Researcher: The target is single-stranded DNA-binding protein, possibly just one domain of it, and the binder is an 85-residue minibinder.

Target sequence: MKERITIVGNVAATPELRRMPSGDAVVSFRVGVTERRQDRQTSQWVDGRTSWYRVSAYRGLAENIHRSIGSGERVFVSGRFSLQEWETDTKKGVSAEIEAEAVGHDLRWGTTVYTRTGARSEDSAGHDASHPAGPVDDDGWAAPGAVGEEARVGATPF

Starting binder: QRELFRRALEALLSNEQTDEEREAFLRALGASDAVLASPNARANEFFGFINFLEARKGPANVPALLGPSDEEAVEGYREYVRRRQ

Computed backbone of the complex, before any changes:
């Protein structure tokens, strides 16, 4: 059974891209989520235990992750969660896995430069408001003029 | 030794393995002092190697990715080190 989950944590190691027999891209990487706990003596917040999630993604998302996400970077991952059982001759346990549906940088800790996948030549990248192409409605993203948002036309400072 | 390898494998399969377990595993593989210098360096090297193995054999074979012996695990790690240069 797969539940939906969102985690925020740090990427360990550069994500590795591979190809399935079908030719589809797949990426796998680990995200560590570290507990923050308050030290009872100092009232300061310190790091506690880290939980590691194995994240995988497919096709276009996998390619974008591979080109965008590096080791140590802080990310959001949202997707379908599952536990995979494992067993050795001495121990049993479970491993946490997420099939990612969305991945992005956590901007609390840094900035990014956005580039729309397949900009202009595909007209299917309606999520990308950083390219001043004409209205694109195939992914449900309203054109900037349709919603009257001035921030996307370069009037907003960085 | 072989017991360190077995314990490192079990830690690898757990989502809550400790930094000490990652360090022990990497030492058994012959990792350099540079990759053992800090907890972040150890996590980076450990998961970099695991991702490398998964890319070669697929994620469903994680326990088998290390091979049946310490010698195969060491050779796999040497290949990873060469690839990432």
């Amino acid at each position: 059974m797969k539940e939906r989950i969102t985690i925020v944590g740090n990427v360990a190691a550069t994500p590795e891209l591979r190809r399935m027999p079908s030719g589809d891209a797949v990426v796998s990487f680990r995200v560590g989520v570290t507990e923050r706990r308050q030290d009872r003596q100092t009232s300061q917040w310190v790091d506690g235990r880290t939980s590691w999630y194995r994240v995988s993604a497919y096709r276009g998302l996998a390619e974008n992750i591979h080109r965008s996400i590096g080791s140590g970077e802080r990310v959001f991952v949202s997707g379908r969660f599952s536990l995979q059982e494992w067993e050795t001759d001495t121990k049993k346990g479970v491993s946490a896995e997420i099939e990612a549906e969305a991945v992005g940088h956590d901007l609390r800790w840094g900035t990014t430069v956005y580039t729309r996948t397949g900009a202009r030549s595909e007209d299917s990248a309606g999520h990308d408001a950083s390219h001043p192409a004409g209205p694109v409605d195939d992914d449900g993203w309203a054109a900037p003029g349709a919603v009257g948002e001035e921030a996307r036309v370069g009037a907003t400072p960085f | 030794q072989r017991e360190l390898f077995r314990r490192a494998l079990e830690a690898l399969l757990s989502n809550e393995q400790t930094d000490e377990e990652r360090e022990a595993f990497l030492r058994a593989l012959g990792a350099s002092d540079a990759v053992l210098a800090s907890p972040n360096a150890r996590a980076n090297e450990f998961f970099g190697f695991i991702n490398f193995l998964e890319a070669r054999k697929g994620p469903a074979n994680v326990p088998a990715l290390l091979g049946p012996s310490d010698e195969e695990a060491v050779e796999g790690y040497r290949e990873y080190v060469r690839r990432r240069q």

What is the site like?

Modeller: It spans several strands and nearby loops, mixing charged, polar and aromatic side chains. Everything I say about binding comes from computed structures, and none of it is measured. The starting binder, our first working design, has no reliable pose on the target.

Researcher: Swaps are numbered on the binder. What happens in round one, with p.Arg6Gln, p.Ala43Pro and p.Asn44His?

Modeller: The set is predicted to destabilize the complex, so we keep the starting sequence. Neither version docks convincingly, leaving no contacts to compare. Proline at 43 may disturb helix 4, but its effect can't be separated from the others.

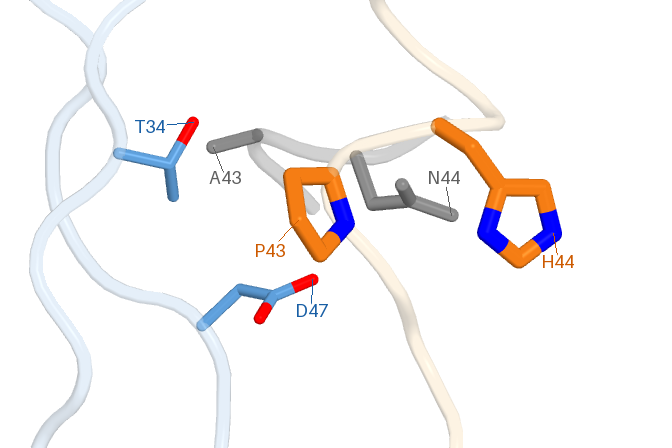
Binder swaps p.Asn44His and p.Ala43Pro near target Thr34 and Asp47, with the old binder laid onto the new pose; old side chains are gray, new ones orange and target residues blue. These views use one predicted model apiece and draw its polar contacts as dashes; only those that persist from model to model count as bonds in the text.

Researcher: Round two tries p.Ile50Phe in helix 4 and p.Arg83Glu in helix 6.

Modeller: This pair is predicted to stabilize the complex and becomes the working design. A credible pose appears, yet neither new side chain touches the target consistently, so the contacts don't explain the gain.

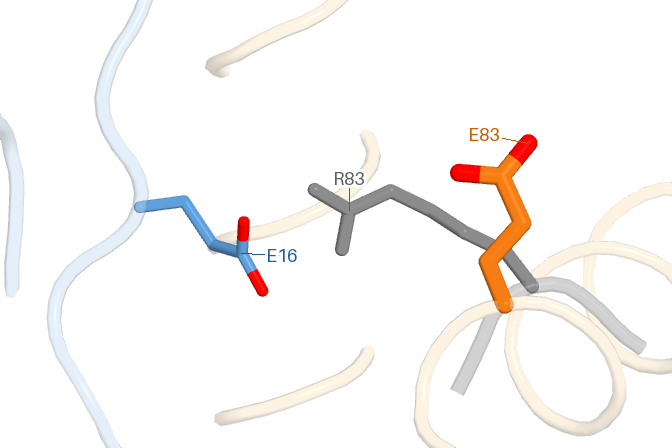
Binder swap p.Arg83Glu with target Glu16.

Researcher: What about p.Leu13Arg, p.Phe52Leu and p.Glu54Phe?

Modeller: They are predicted to destabilize it severely, and we drop them. In the working design, Leu13 in helix 1 rests against target Trp86 and makes backbone hydrogen bonds to Trp86 and Ser95. In helix 4, Glu54 forms salt bridges with target Arg30 and Arg54, while Phe52 has no lasting target contact. The variant has no dependable pose, plausibly because it puts charge in a hydrophobic contact and removes the acid facing the arginines.

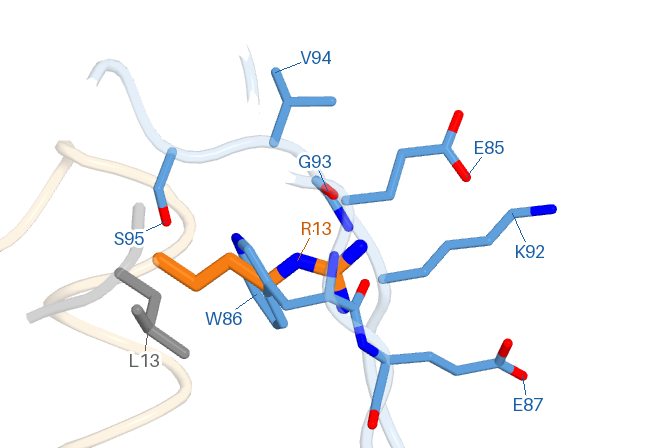
Binder swap p.Leu13Arg laid onto the earlier pose, near target Trp86, Val94 and Ser95.

Researcher: Round four pairs p.Asn51Asp with p.Glu54Ile.

Modeller: Strong destabilization is predicted, and the working design stands. Binder Asn51, also in helix 4, lies against target Glu16, where aspartate would bring like charges together. Isoleucine at 54 cannot form salt bridges. Either could explain why the pose becomes uncertain.

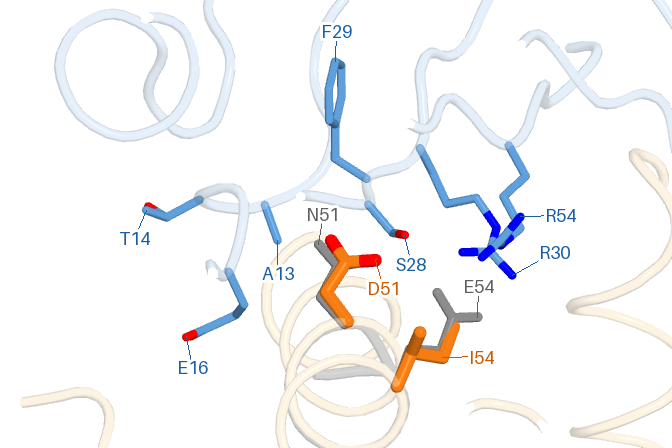
Binder swaps p.Asn51Asp and p.Glu54Ile laid onto the earlier pose, near target Glu16, Arg30 and Arg54.

Researcher: And p.Asn44Gln with p.Pro68Leu?

Modeller: Together they are predicted to stabilize the complex, and both carry forward. Gln44 keeps asparagine's hydrogen bond to target Ser71 and now also packs against it, perhaps through its extra length. Binder Asn51 gains a hydrogen bond to the backbone of target Thr14. Loop position 68 has no consistent target contact either way, though an indirect contribution remains possible.

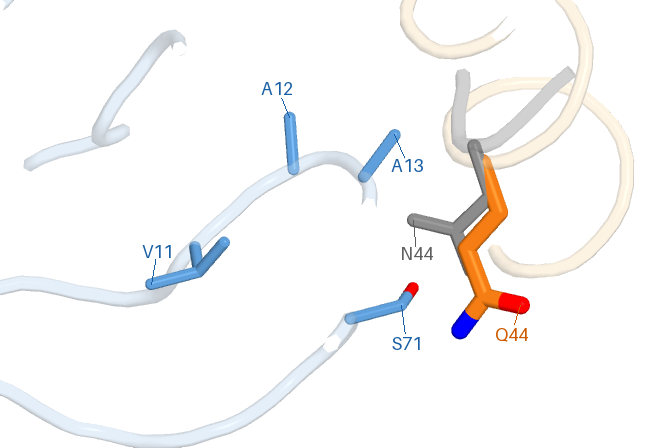
Binder swap p.Asn44Gln beside target Ala12, Ala13 and Ser71.

Researcher: Round six combines p.Arg6Phe and p.Asn51Asp.

Modeller: The prediction is a much less stable complex, so neither stays. Arg6 in helix 1 pairs with target Asp89 and leans on Thr90, and phenylalanine cannot supply that charge. Asp51 would again face target Glu16, and it lacks the amide hydrogens that may bond to the Thr14 backbone. No trustworthy pose remains to tell these effects apart.

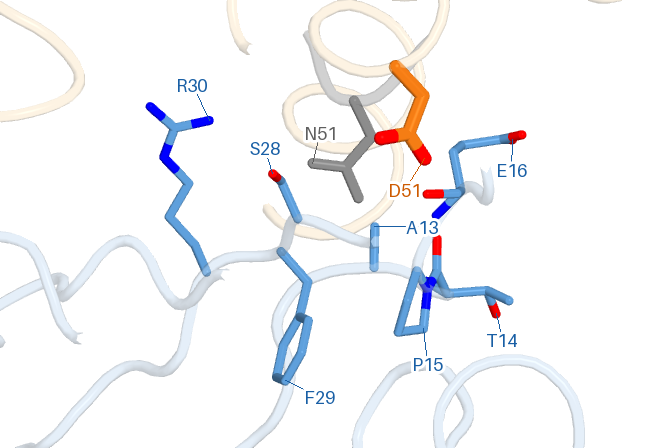
Binder swap p.Asn51Asp laid onto the earlier pose, near target Thr14, Glu16 and Phe29.

Researcher: How do p.Glu10Asp, p.Ser14Asn and p.Glu16Ala fare?

Modeller: They are predicted to destabilize the complex sharply and are discarded. Binder Glu10 in helix 1 nestles against target Trp86, Thr88 and Lys91, hydrogen bonding to Thr88 and Thr90. Binder Ser14 only grazes Trp86, and binder Glu16, in a loop, just brushes Arg49. The variant no longer docks reliably. I suspect aspartate is too short to replace Glu10, but that swap isn't isolated.

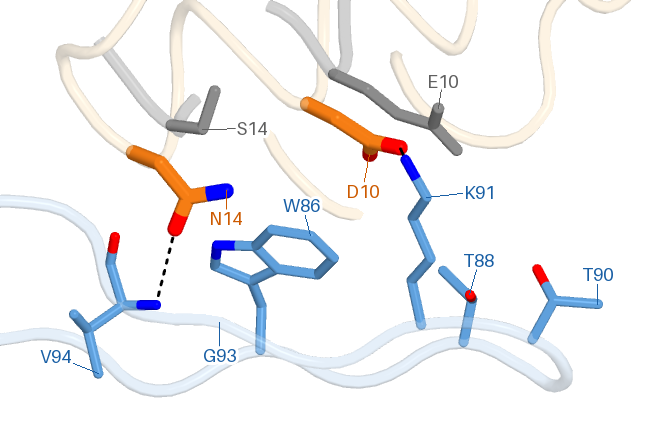
Binder swaps p.Glu10Asp and p.Ser14Asn near target Trp86, Thr88, Thr90 and Lys91.

Researcher: Round eight has p.Asn51Ile and p.Glu54Tyr.

Modeller: A large loss of stability is predicted, and we keep neither. Isoleucine's side chain cannot hydrogen bond to the target's Thr14 backbone, and tyrosine offers Arg30 and Arg54 no negative charge. Losing those polar pairings probably explains why no clear pose emerges.

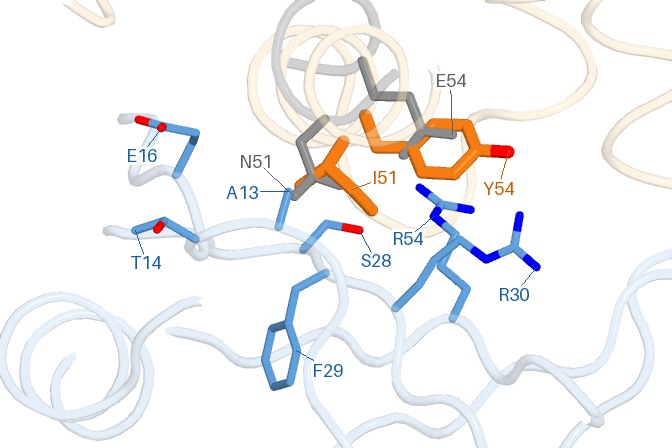
Binder swaps p.Asn51Ile and p.Glu54Tyr near target Thr14, Glu16, Arg30 and Arg54.

Researcher: What does p.Glu54Met do alone?

Modeller: It is predicted to destabilize the complex greatly, so Glu54 stays. Methionine is similarly long and flexible but neutral, and the binder loses its defined pose. That points to the charge pairing with target Arg30 and Arg54. It also means the earlier losses involving position 54 say little about the accompanying swaps.

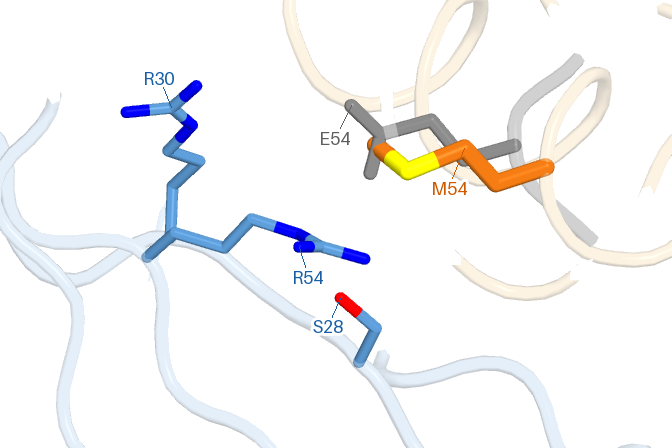
Binder swap p.Glu54Met near target Ser28, Arg30 and Arg54.

Researcher: Round ten brings p.Asn51His, p.Asn61Tyr and p.Leu66Lys.

Modeller: These are predicted to destabilize the complex and are set aside. His51 packs against target Glu16 and Phe29 but gives up the Thr14 backbone bond. Loop position 61 trades glancing contact with Gln84 and Trp86 for packing on target Arg54. In helix 5, Lys66 settles against Thr88, which leucine only skimmed, while binder Glu10 loses its packing there. The new contacts may not repay what is lost.

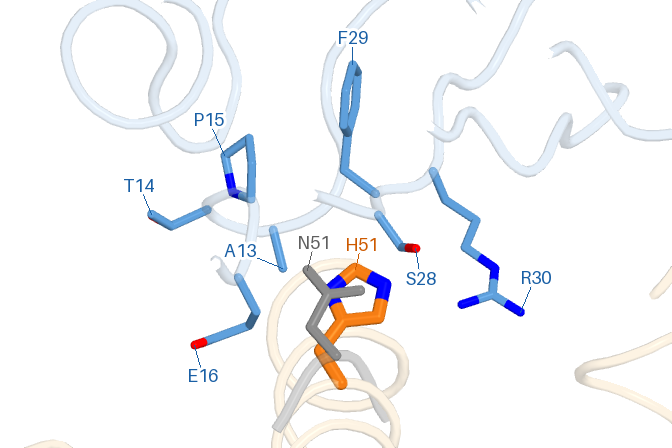
Binder swap p.Asn51His near target Thr14, Glu16 and Phe29.

Researcher: And p.Ala43Arg?

Modeller: The prediction is a more stable complex, and Arg43 joins the working design. Alanine makes no persistent target contact from this spot in helix 4. Arginine lies against target Trp52 and hydrogen bonds to Ser71 and the Ala12 backbone. Its reach and hydrogen-bond donors seem to suit this mix of aromatic and polar groups.

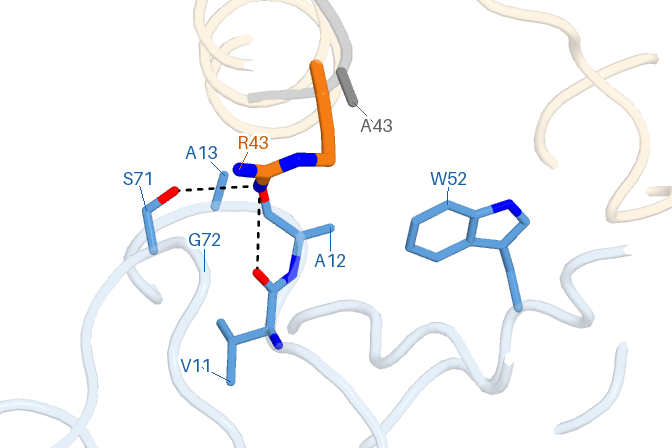
Binder swap p.Ala43Arg beside target Ala12, Trp52 and Ser71.

Researcher: Round twelve is p.Leu13Val.

Modeller: Valine is predicted to destabilize the complex, so leucine remains. Val13 still touches target Trp86, but the backbone bonds to Trp86 and Ser95 disappear. Binder Arg6 also lets go of Thr90, and binder Glu54 loses its salt bridge to target Arg54. The shorter, beta-branched side chain may change how helix 1 sits.

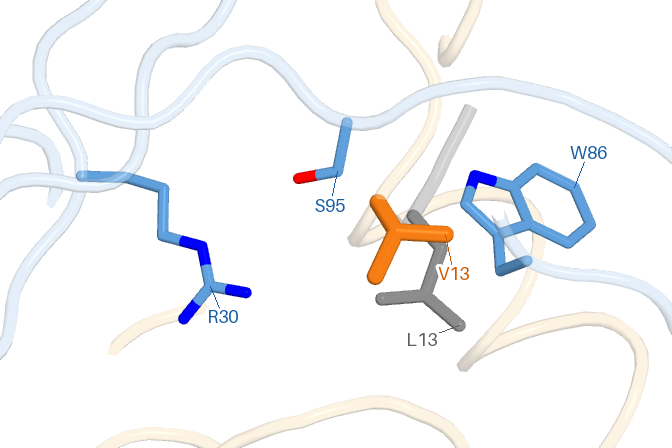
Binder swap p.Leu13Val near target Arg30, Trp86 and Ser95.

Researcher: What about p.Leu29Ala, in helix 2?

Modeller: That is predicted to lower stability, and we don't adopt it here. Neither side chain engages the target steadily, so the effect looks indirect. Binder Arg6 trades packing on Thr90 for a salt bridge with Asp89, and Asn15 gains contacts with target Thr50 and Ser51. Meanwhile, binder Leu12 leaves Arg30, and Leu13 loses its backbone bond to Trp86.

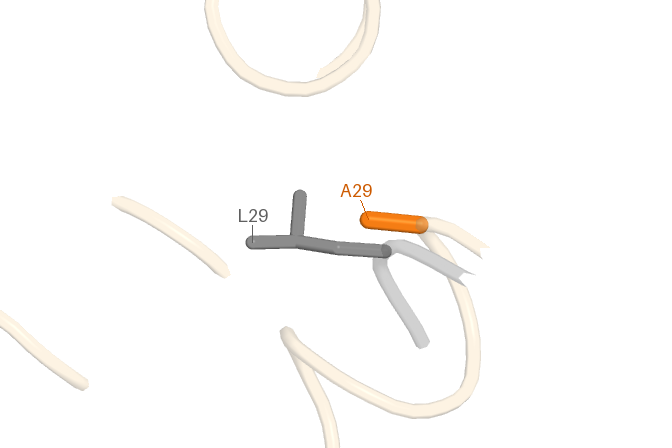
Binder swap p.Leu29Ala, with no target residue close enough to draw.

Researcher: Round fourteen tries p.Arg43Leu and p.Glu54Arg.

Modeller: The pair is predicted to destabilize the complex heavily and is dropped, with no convincing pose left. Leucine cannot make Arg43's hydrogen bonds to target Ala12 and Ser71. Arginine at binder position 54 would face the like charges of target Arg30 and Arg54, which could account for the loss by itself.

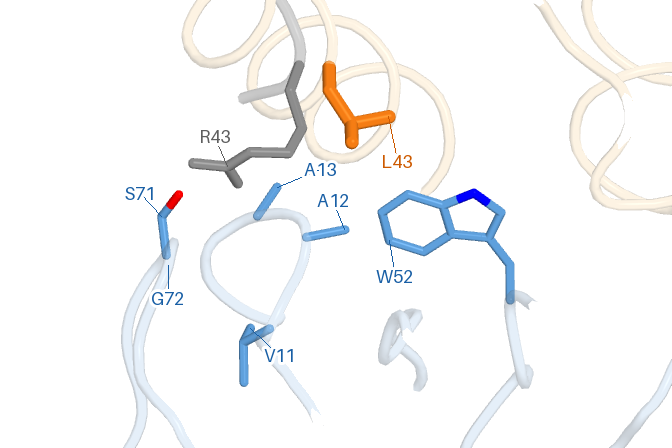
Binder swap p.Arg43Leu laid onto the earlier pose, near target Ala12, Trp52 and Ser71.

Researcher: How about p.Glu20Ala, p.Leu29Ala and p.Phe50Ile?

Modeller: This combination is predicted to stabilize the complex, and all three are kept. Positions 20 and 29 in helix 2 still lack steady target contacts, and the restored Ile50 only grazes Arg30. Binder Arg6 gains a salt bridge with Asp89, binder Glu16 gains one with Lys91, and Gln17 packs against Arg49. Arg6 leaves Thr90, and Leu13 loses its backbone bond to Trp86. No single swap earns the credit, and since Ala29 fared worse alone, context appears to matter.

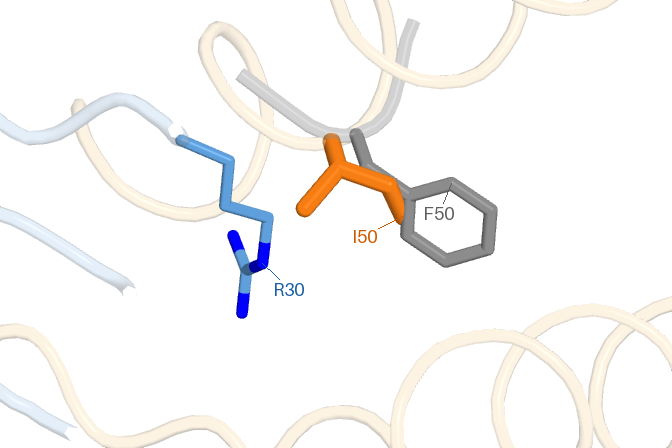
Binder swap p.Phe50Ile beside target Arg30.

Researcher: Which design is best overall?

Modeller: That one, which is predicted to form a far more stable complex than the start, with a confidently modelled interface. It carries p.Glu20Ala, p.Leu29Ala, p.Ala43Arg, p.Asn44Gln, p.Pro68Leu and p.Arg83Glu.

Final binder: QRELFRRALEALLSNEQTDAEREAFLRAAGASDAVLASPNARRQEFFGFINFLEARKGPANVPALLGLSDEEAVEGYREYVRERQ

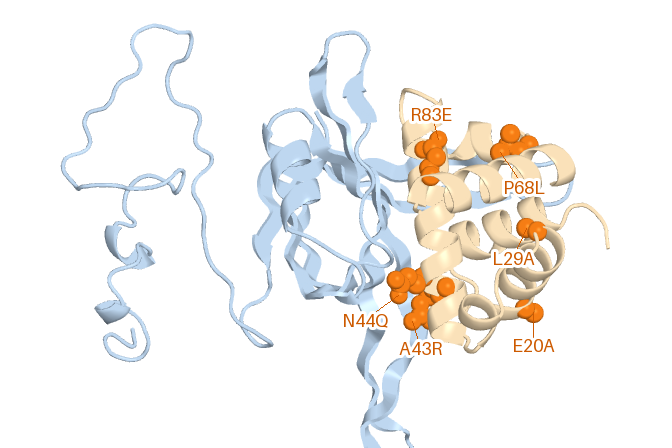
The whole final complex, with the target pale blue, the binder pale orange and side chains that differ from the start as orange spheres.

Researcher: So what does this target want from a binder?

Modeller: The predictions most clearly favor an acid at binder position 54, where glutamate meets target Arg30 and Arg54. Along the same helix, they favor arginine at 43 against Trp52, with the polar amides Gln44 by Ser71 and Asn51 by the Ala13 and Thr14 backbone. Binder Phe47, never varied, packs on Ala12, Arg30 and Trp52.

In helix 1, they favor leucine over valine at 13, against target Trp86. Binder Glu10 by Thr88 and Thr90, and Arg6 by Asp89, look worth keeping, though neither is tested alone. The binder loop at 15 to 17 adds contacts with target Arg49, Thr50, Trp52 and Lys91, and helix 5 rests on the target through Val62, Pro63 and Leu66.

The predictions argue against neutral or positive side chains at binder position 54 and, less firmly, against replacing Asn51 or shortening Glu10. Swaps away from the interface also need checking in combination, because they can rearrange the modelled contacts.